# Fitting a nanobody to a DUF2147 protein

The target, a DUF2147 domain-containing protein from Pseudomonadota, poses a problem of mixed chemistry. The site spans strands and loops where lysines and an aspartate sit among leucine, valine, phenylalanine and proline, so a binder has to accommodate charged and greasy groups at close quarters. All structures and binding effects here come from computation, and none is a laboratory measurement.

The target: MKNATRATLLALACALLTPAAWAQSAAGTWKTIDDETKQAKALVQISEGADGQLSGRIVKLFNKPDAVCEKCDGANKGKPINGLTIVWGLKKDGEVWNGGEILDPKSGKVYSAKMKLVDGGSKLEVRGFLGVSLLGRTQVWERQ

The starting nanobody: EVQLVESGGGLVQAGGSLRLSCVASGIISSLNDLAWYRQPPGNERDWVATILGNLILYADSVKGRFTVSRDNAKNTLYLQMNSLEPEDTATYYCWDNDRRIWGQGTLVTVSS

The predicted pose of the binder on its target:
């Protein structure tokens, strides 16, 4: 009886020490880096839908903030890059999110996408693939 | 229609300070996402600082020297510029990201 009561209190204290579980979500605001210049490019807001899928929308474009997606296809052609959804359809699969796509507004091209939290959840590794090729690009976004 | 008007530019010696203002006028429902940009003579317009809700970000070149703030009662965005350098010489513009509008600009000249 006494040992069970003390163990219960310790278990509650341990449960209160796990707020870091929320830091493991990819949802939030992320600063992106231009692959070529290595300078800050955009802020992307990643949201998690009720089905657990991630989507990401550009909420700030640092340079040329009035730019439009000249090379995009379909509904995105000529659309302002500020406000553009560039990531969608990512589902959690173990320690990664995969199965989604990422749009590059500069080229208008859409790639298969994977994401993984790194550096204790302060950074997001983003990898884009074209077709079945493993010759993709990897970016690291910074949580804001 | 909303208009942005910058003021407070001028000539200042290196090491000096200036405070720029950007006043928004017209029918305004919110001023949530505002930024300062600058265009050095003969160059493209560069990002300086952003205020987005409670998030404040600075370009590396101005971090620690410039401070952005907002007075919602006056619909005004401020840029406090300290420890000015000749490389800070530019026309400074206010940008409203939600409305996609620029101000007219205010010239800052920093002499060595």
């Amino acid at each position: 009886m006494k040992n069970a009561t003390r163990a219960t209190l310790l278990a509650l204290a341990c449960a209160l020490l796990t707020p870091a579980a929320w830091a493991q979500s990819a949802a939030g605001t992320w600063k992106t880096i231009d692959d070529e210049t290595k300078q800050a490019k955009a802020l992307v807001q990643i949201s998690e839908g009720a089905d657990g899928q991630l989507s990401g929308r550009i909420v700030k474009l640092f340079n040329k903030p009035d730019a439009v997606c000249e090379k995009c296809d379909g509904a995105n052609k000529g659309k302002p890059i500020n406000g553009l959804t560039i990531v969608w359809g990512l589902k959690k699969d173990g320690e990664v999110w995969n199965g989604g796509e990422i749009l590059d507004p500069k080229s208008g091209k859409v790639y298969s996408a994977k994401m993984k939290l790194v550096d204790g959840g302060s950074k997001l590794e983003v990898r884009g693939f074209l077709g079945v090729s493993l010759l993709g690009r990897t970016q690291v976004w910074e949580r804001q | 229609e909303v208009q942005l008007v910058e003021s407070g530019g001028g000539l200042v010696q290196a090491g000096g300070s200036l405070r720029l203002s950007c006043v928004a006028s017209g029918i305004i429902s919110s001023l949530n996402d505002l930024a300062w940009y600058r265009q050095p003579p003969g160059n493209e317009r560069d990002w300086v600082a952003t205020i987005l809700g409670n998030l404040i970000l600075y370009a590396d070149s101005v971090k620690g020297r410039f401070t952005v703030s907002r007075d919602n009662a006056k619909n005004t965005l401020y840029l406090q510029m300290n420890s000015l350098e000749p490389e800070d010489t530019a026309t400074y513009y206010c940008w409203d990201n939600d409305r996609r509008i620029w101000g007219q600009g205010t010239l800052v000249t920093v002499s060595s």

Residues are numbered sequentially along each chain, not by an antibody scheme. Each round makes one replacement in the incumbent, the best design so far.

## D33Y

What's the call on D33Y: keep, cut or indifferent? Cut; predicted binding worsens sharply.

The binder's D33, in CDR1, forms a salt bridge with target K60. Tyrosine removes the negative charge and adds a bulky ring, and the variant has no reliable modelled placement. Either change could be responsible.

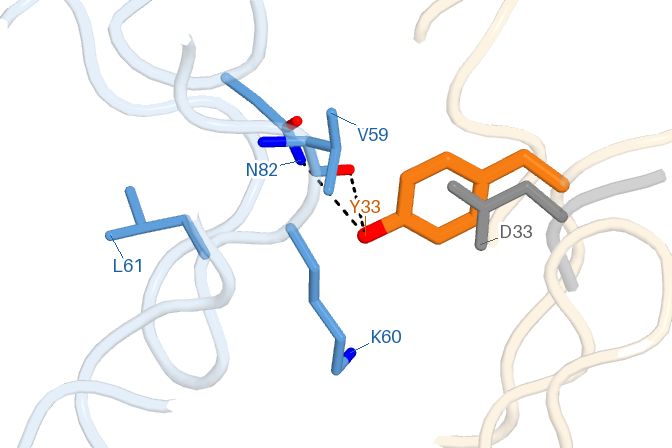
D33Y beside target V59, K60, L61 and N82, with the old side chain gray, the new one orange and the target's residues blue. Here and below, any dashes link polar atoms that lie close in one sampled model; the text follows the consensus of the predictions, so the two can differ.

## D33E

Would D33E be expected to raise or lower binding? Lower it, most likely by a lot.

Glutamate keeps the charge that pairs with target K60, yet the modelled complex becomes uncertain. It is one methylene longer than aspartate, which suggests that reach matters as well as charge.

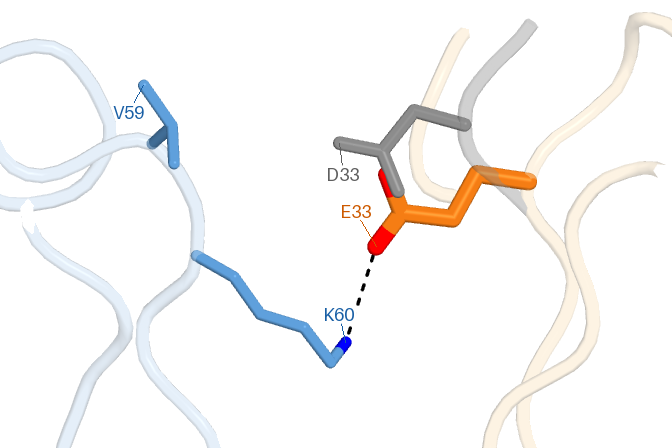
D33E near target V59 and K60.

## R100W

If the budget covers only improvements, does R100W qualify? It doesn't; computed binding drops steeply.

In CDR3, the binder's R100 hydrogen-bonds to the backbone of target D66 and lies against D66 and P80. Tryptophan gives no dependable binding geometry. A flexible, positive side chain may suit this acidic stretch of loop better than a rigid ring.

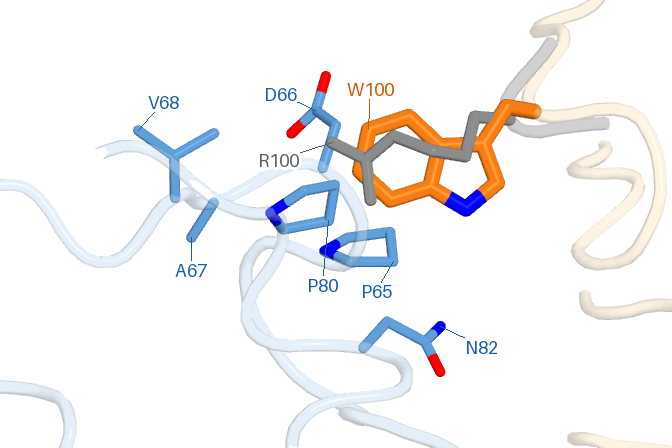
R100W by target P65, D66, A67, V68, P80 and N82.

## W95L

Does W95L give better affinity than the incumbent has? No, predicted affinity is much poorer.

W95, also in the binder's CDR3, rests against target P65 and D66. With leucine, how the proteins meet is unclear. Aromatic faces pair well with proline rings, and a smaller aliphatic group probably cannot supply that surface.

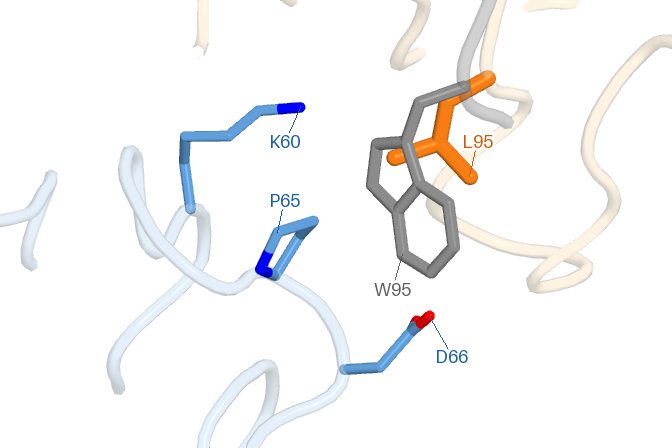
W95L with target K60, P65 and D66.

## N97R

Could N97R weaken the interaction? Yes, it likely weakens it severely.

The binder's N97, in CDR3, hydrogen-bonds to target N82 and the backbone of V59. The arginine variant finds no convincing fit, perhaps because it brings a long, positive side chain close to target K60.

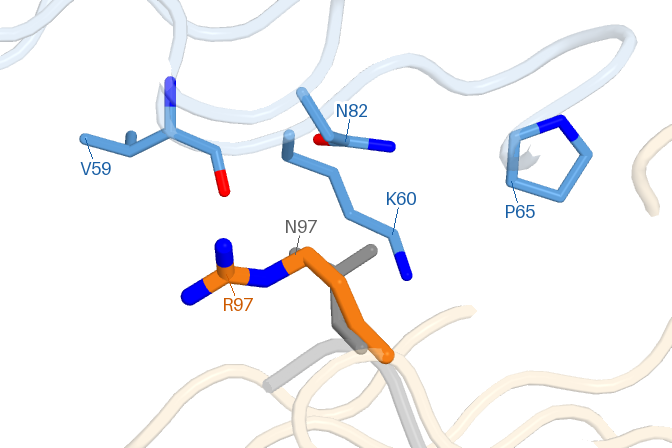
N97R among target V59, K60, P65 and N82.

## N97D

Keep, cut or indifferent on N97D? Cut; modelled binding worsens.

Aspartate has nearly asparagine's shape, but lacks the amide that can donate hydrogen bonds toward target V59 and N82. Its placement is unreliable too. Despite the nearby lysine, this spot may be a poor home for either charge.

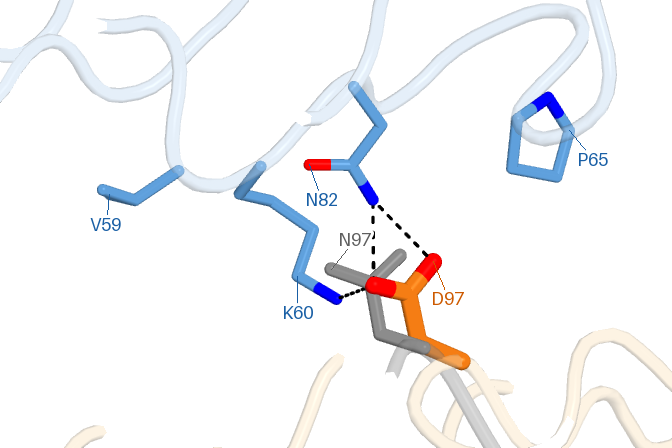
N97D among target V59, K60, P65 and N82.

## R100Y

Should R100Y raise or lower binding? Lower it, according to the prediction.

Tyrosine offers a hydroxyl, but not the charge and flexibility that arginine brings to target D66 and P80. No trustworthy arrangement emerges, so new contacts cannot be read off. Both rings tried here fall short of arginine.

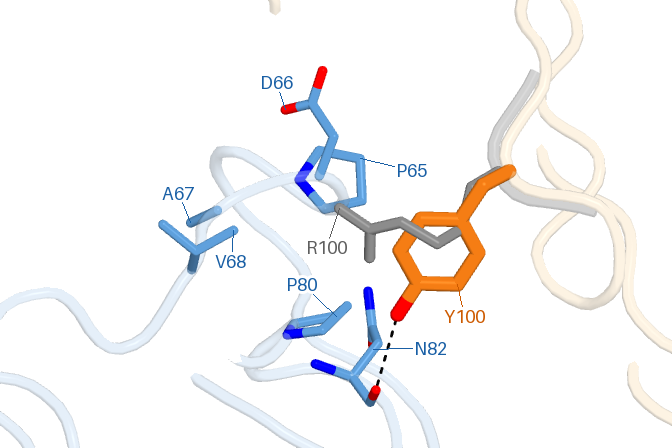
R100Y by target P65, D66, A67, V68, P80 and N82.

## N97I

Does N97I earn a place in that budget? It doesn't; predicted binding falls a long way.

Isoleucine gives up the side chain's ability to hydrogen-bond with target V59 and N82, and the docking becomes doubtful. Its branch next to the backbone may fit badly, with nothing gained in return.

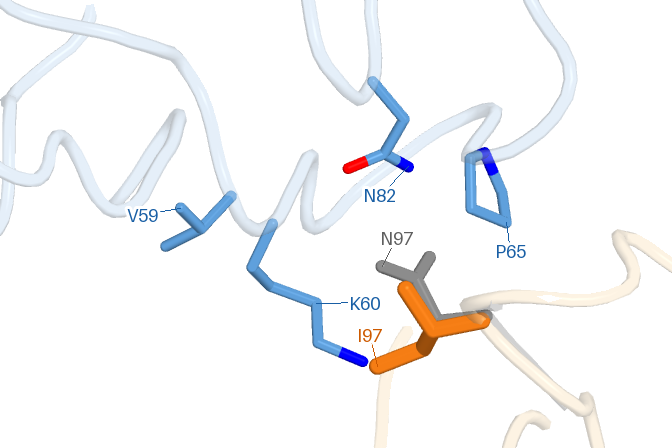
N97I laid onto the earlier design's pose, with target V59, K60, P65 and N82.

## L52Y

Does L52Y offer better affinity than the incumbent? Yes, computed affinity is better.

The binder's L52, in CDR2, only grazes target L43. Tyrosine settles against both L43 and V59, while binder N97 picks up contact with target K60. The larger ring seems to cover hydrophobic strand surface that leucine hardly reaches. L52Y is carried forward.

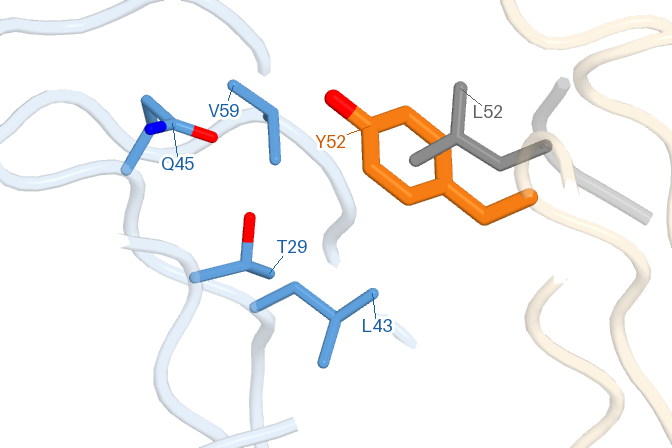
L52Y facing target T29, L43, Q45 and V59.

## Y52Q

Could Y52Q weaken the interaction? Yes, a large loss is predicted.

Glutamine merely brushes target L43 and leaves V59 behind. Two other contacts go as well: binder L55 with target Q144, and binder N97 with target K60. A slim, polar side chain is apparently a poor match for this greasy patch, so Y52 stays.

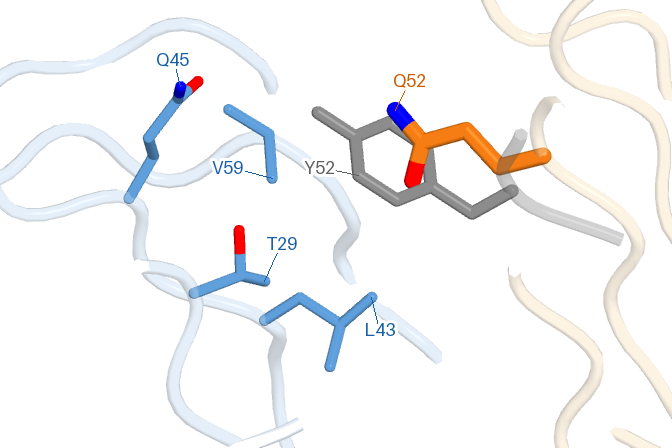
Y52Q facing target T29, L43, Q45 and V59.

## L57Y

What's the verdict on L57Y? Keep; predicted binding improves.

In the binder's CDR2, L57 touches target L43 and F62. Tyrosine retains both, extends to K31 and Q144, and hydrogen-bonds to Q144. It plausibly suits a border between greasy and polar surface, with a ring for one and a hydroxyl for the other.

Elsewhere, binder D60 gains contact with target Q39, while binder L55 leaves Q144 and R100 loses its bond to the D66 backbone. The incumbent now carries L52Y/L57Y.

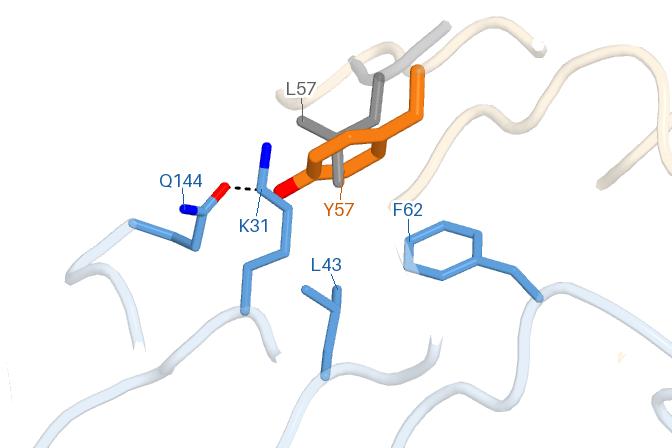
L57Y with target K31, L43, F62 and Q144.

## N97I on L52Y/L57Y

Would N97I raise or lower binding in this new background? Lower it, and the expected drop is large.

Binder N97 now hydrogen-bonds only to target N82. Even with one bond fewer to lose, isoleucine again leaves the complex poorly defined. The two CDR2 tyrosines do not rescue it, which points to a local mismatch.

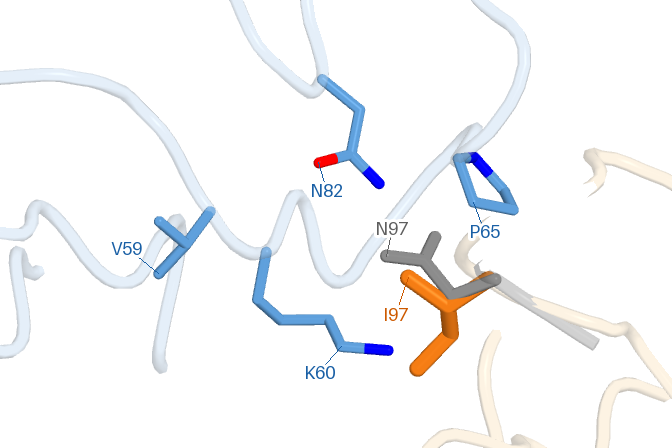
N97I laid onto the earlier design's pose, beside target V59, K60, P65 and N82.

## S30R

Does S30R qualify as an improvement? It doesn't; modelled binding is about flat.

Neither serine nor arginine at this CDR1 position makes lasting contact with the target, so the added charge has no evident partner. The backbone of binder W47 gains a hydrogen bond to target N63, without apparent benefit. S30 stays.

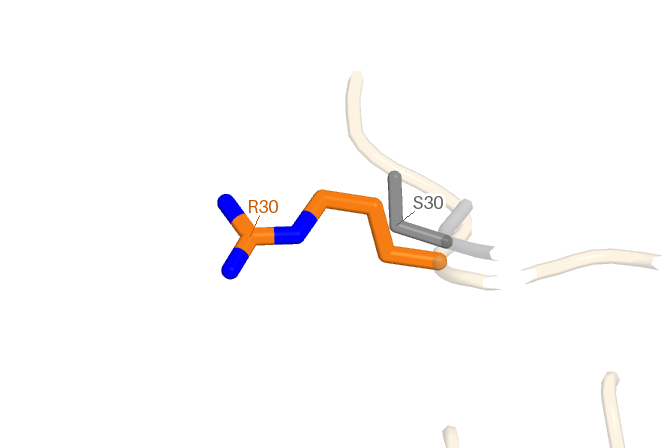
S30R, with no target residue close enough to be drawn.

## N97F

Does N97F give better affinity than the incumbent has? Yes, predicted affinity rises.

The binder trades its hydrogen bond with target N82 for a ring nestled against K60, P65 and N82. Binder Y52 also reaches K60, and R100 regains its contact and backbone hydrogen bond with target D66.

A flat ring can lie along a lysine's hydrocarbon stem and against a proline. Since isoleucine fails in this same background, shape probably counts for more than greasiness alone. N97F joins the incumbent.

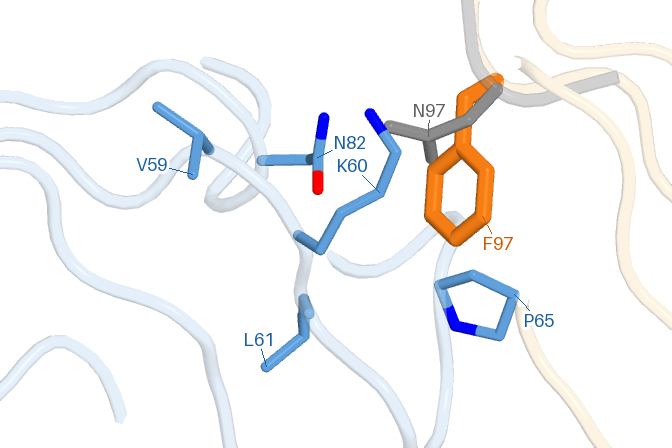
N97F among target V59, K60, L61, P65 and N82.

## F97Y

Could F97Y weaken the interaction? Unlikely; predicted binding stays similar.

Tyrosine keeps the contacts with target K60, P65 and N82 and adds a hydrogen bond to the L61 backbone, while binder D60 loses touch with target Q39. The new bond may only repay the cost of taking a hydroxyl out of water. F97 stays.

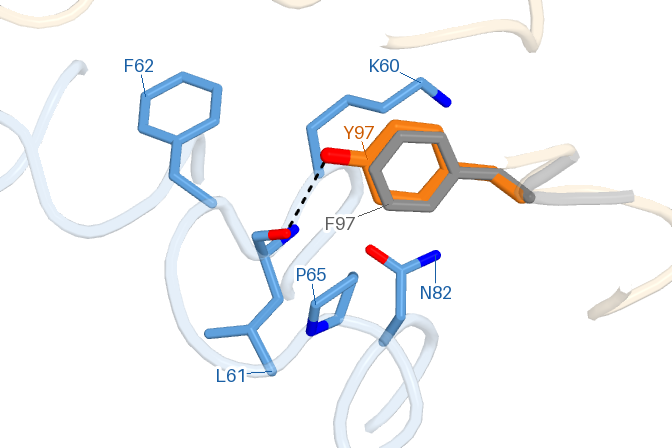
F97Y among target K60, L61, F62, P65 and N82.

## D33W

Keep, cut or indifferent on D33W? Cut; computed binding is far worse.

Tryptophan cannot form the salt bridge with target K60, and the variant has no well-defined bound position. Together with tyrosine and glutamate, it suggests that this position needs both a short side chain and a negative charge.

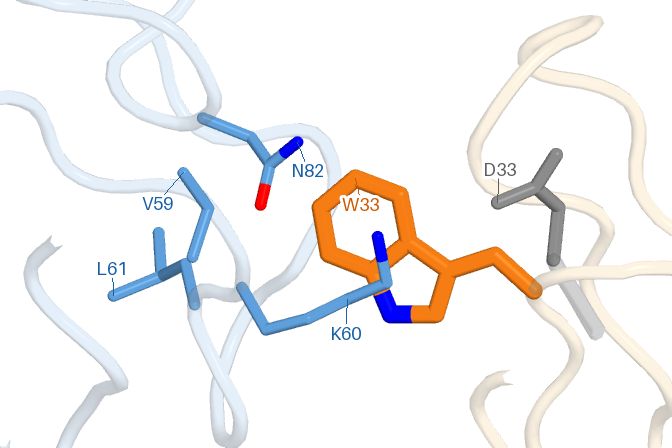
D33W laid onto the earlier design's pose, with target V59, K60, L61 and N82.

## What this target wants

The best design is L52Y/L57Y/N97F, predicted to bind far better than the start, with a confidently modelled interface.

Its sequence: EVQLVESGGGLVQAGGSLRLSCVASGIISSLNDLAWYRQPPGNERDWVATIYGNLIYYADSVKGRFTVSRDNAKNTLYLQMNSLEPEDTATYYCWDFDRRIWGQGTLVTVSS

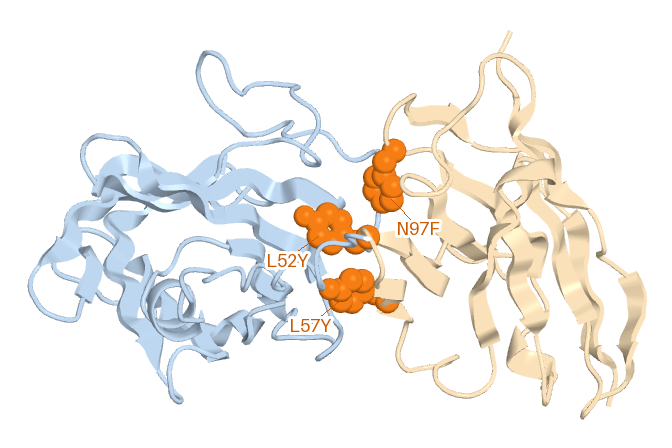
The whole final complex, target pale blue and binder pale orange, with side chains that differ from the start as orange spheres.

The predictions favor surrounding target K60 with a short acid at binder position 33 and aromatic rings at 52 and 97. Y52 also covers target L43 and V59, while Y57 spans K31, L43, F62 and Q144. At 97, phenylalanine and tyrosine do about equally well.

For the target's loops around P65, D66 and P80, they favor keeping the binder's W95 and R100. The framework contributes too, though no round tests it: binder Y37 and W47 meet target F62, W102 meets P65 and D66, and E44 forms a salt bridge with K64.

The predictions argue against lengthening or neutralizing binder D33, shrinking W95 to leucine, swapping R100 for a ring, placing glutamine at 52, or putting a charge or isoleucine at 97. Arginine at 30, away from the target, brings nothing. The modelled gains come from aromatic rings that extend contact across the target's hydrophobic patches and lysine stems while leaving the existing salt bridge intact.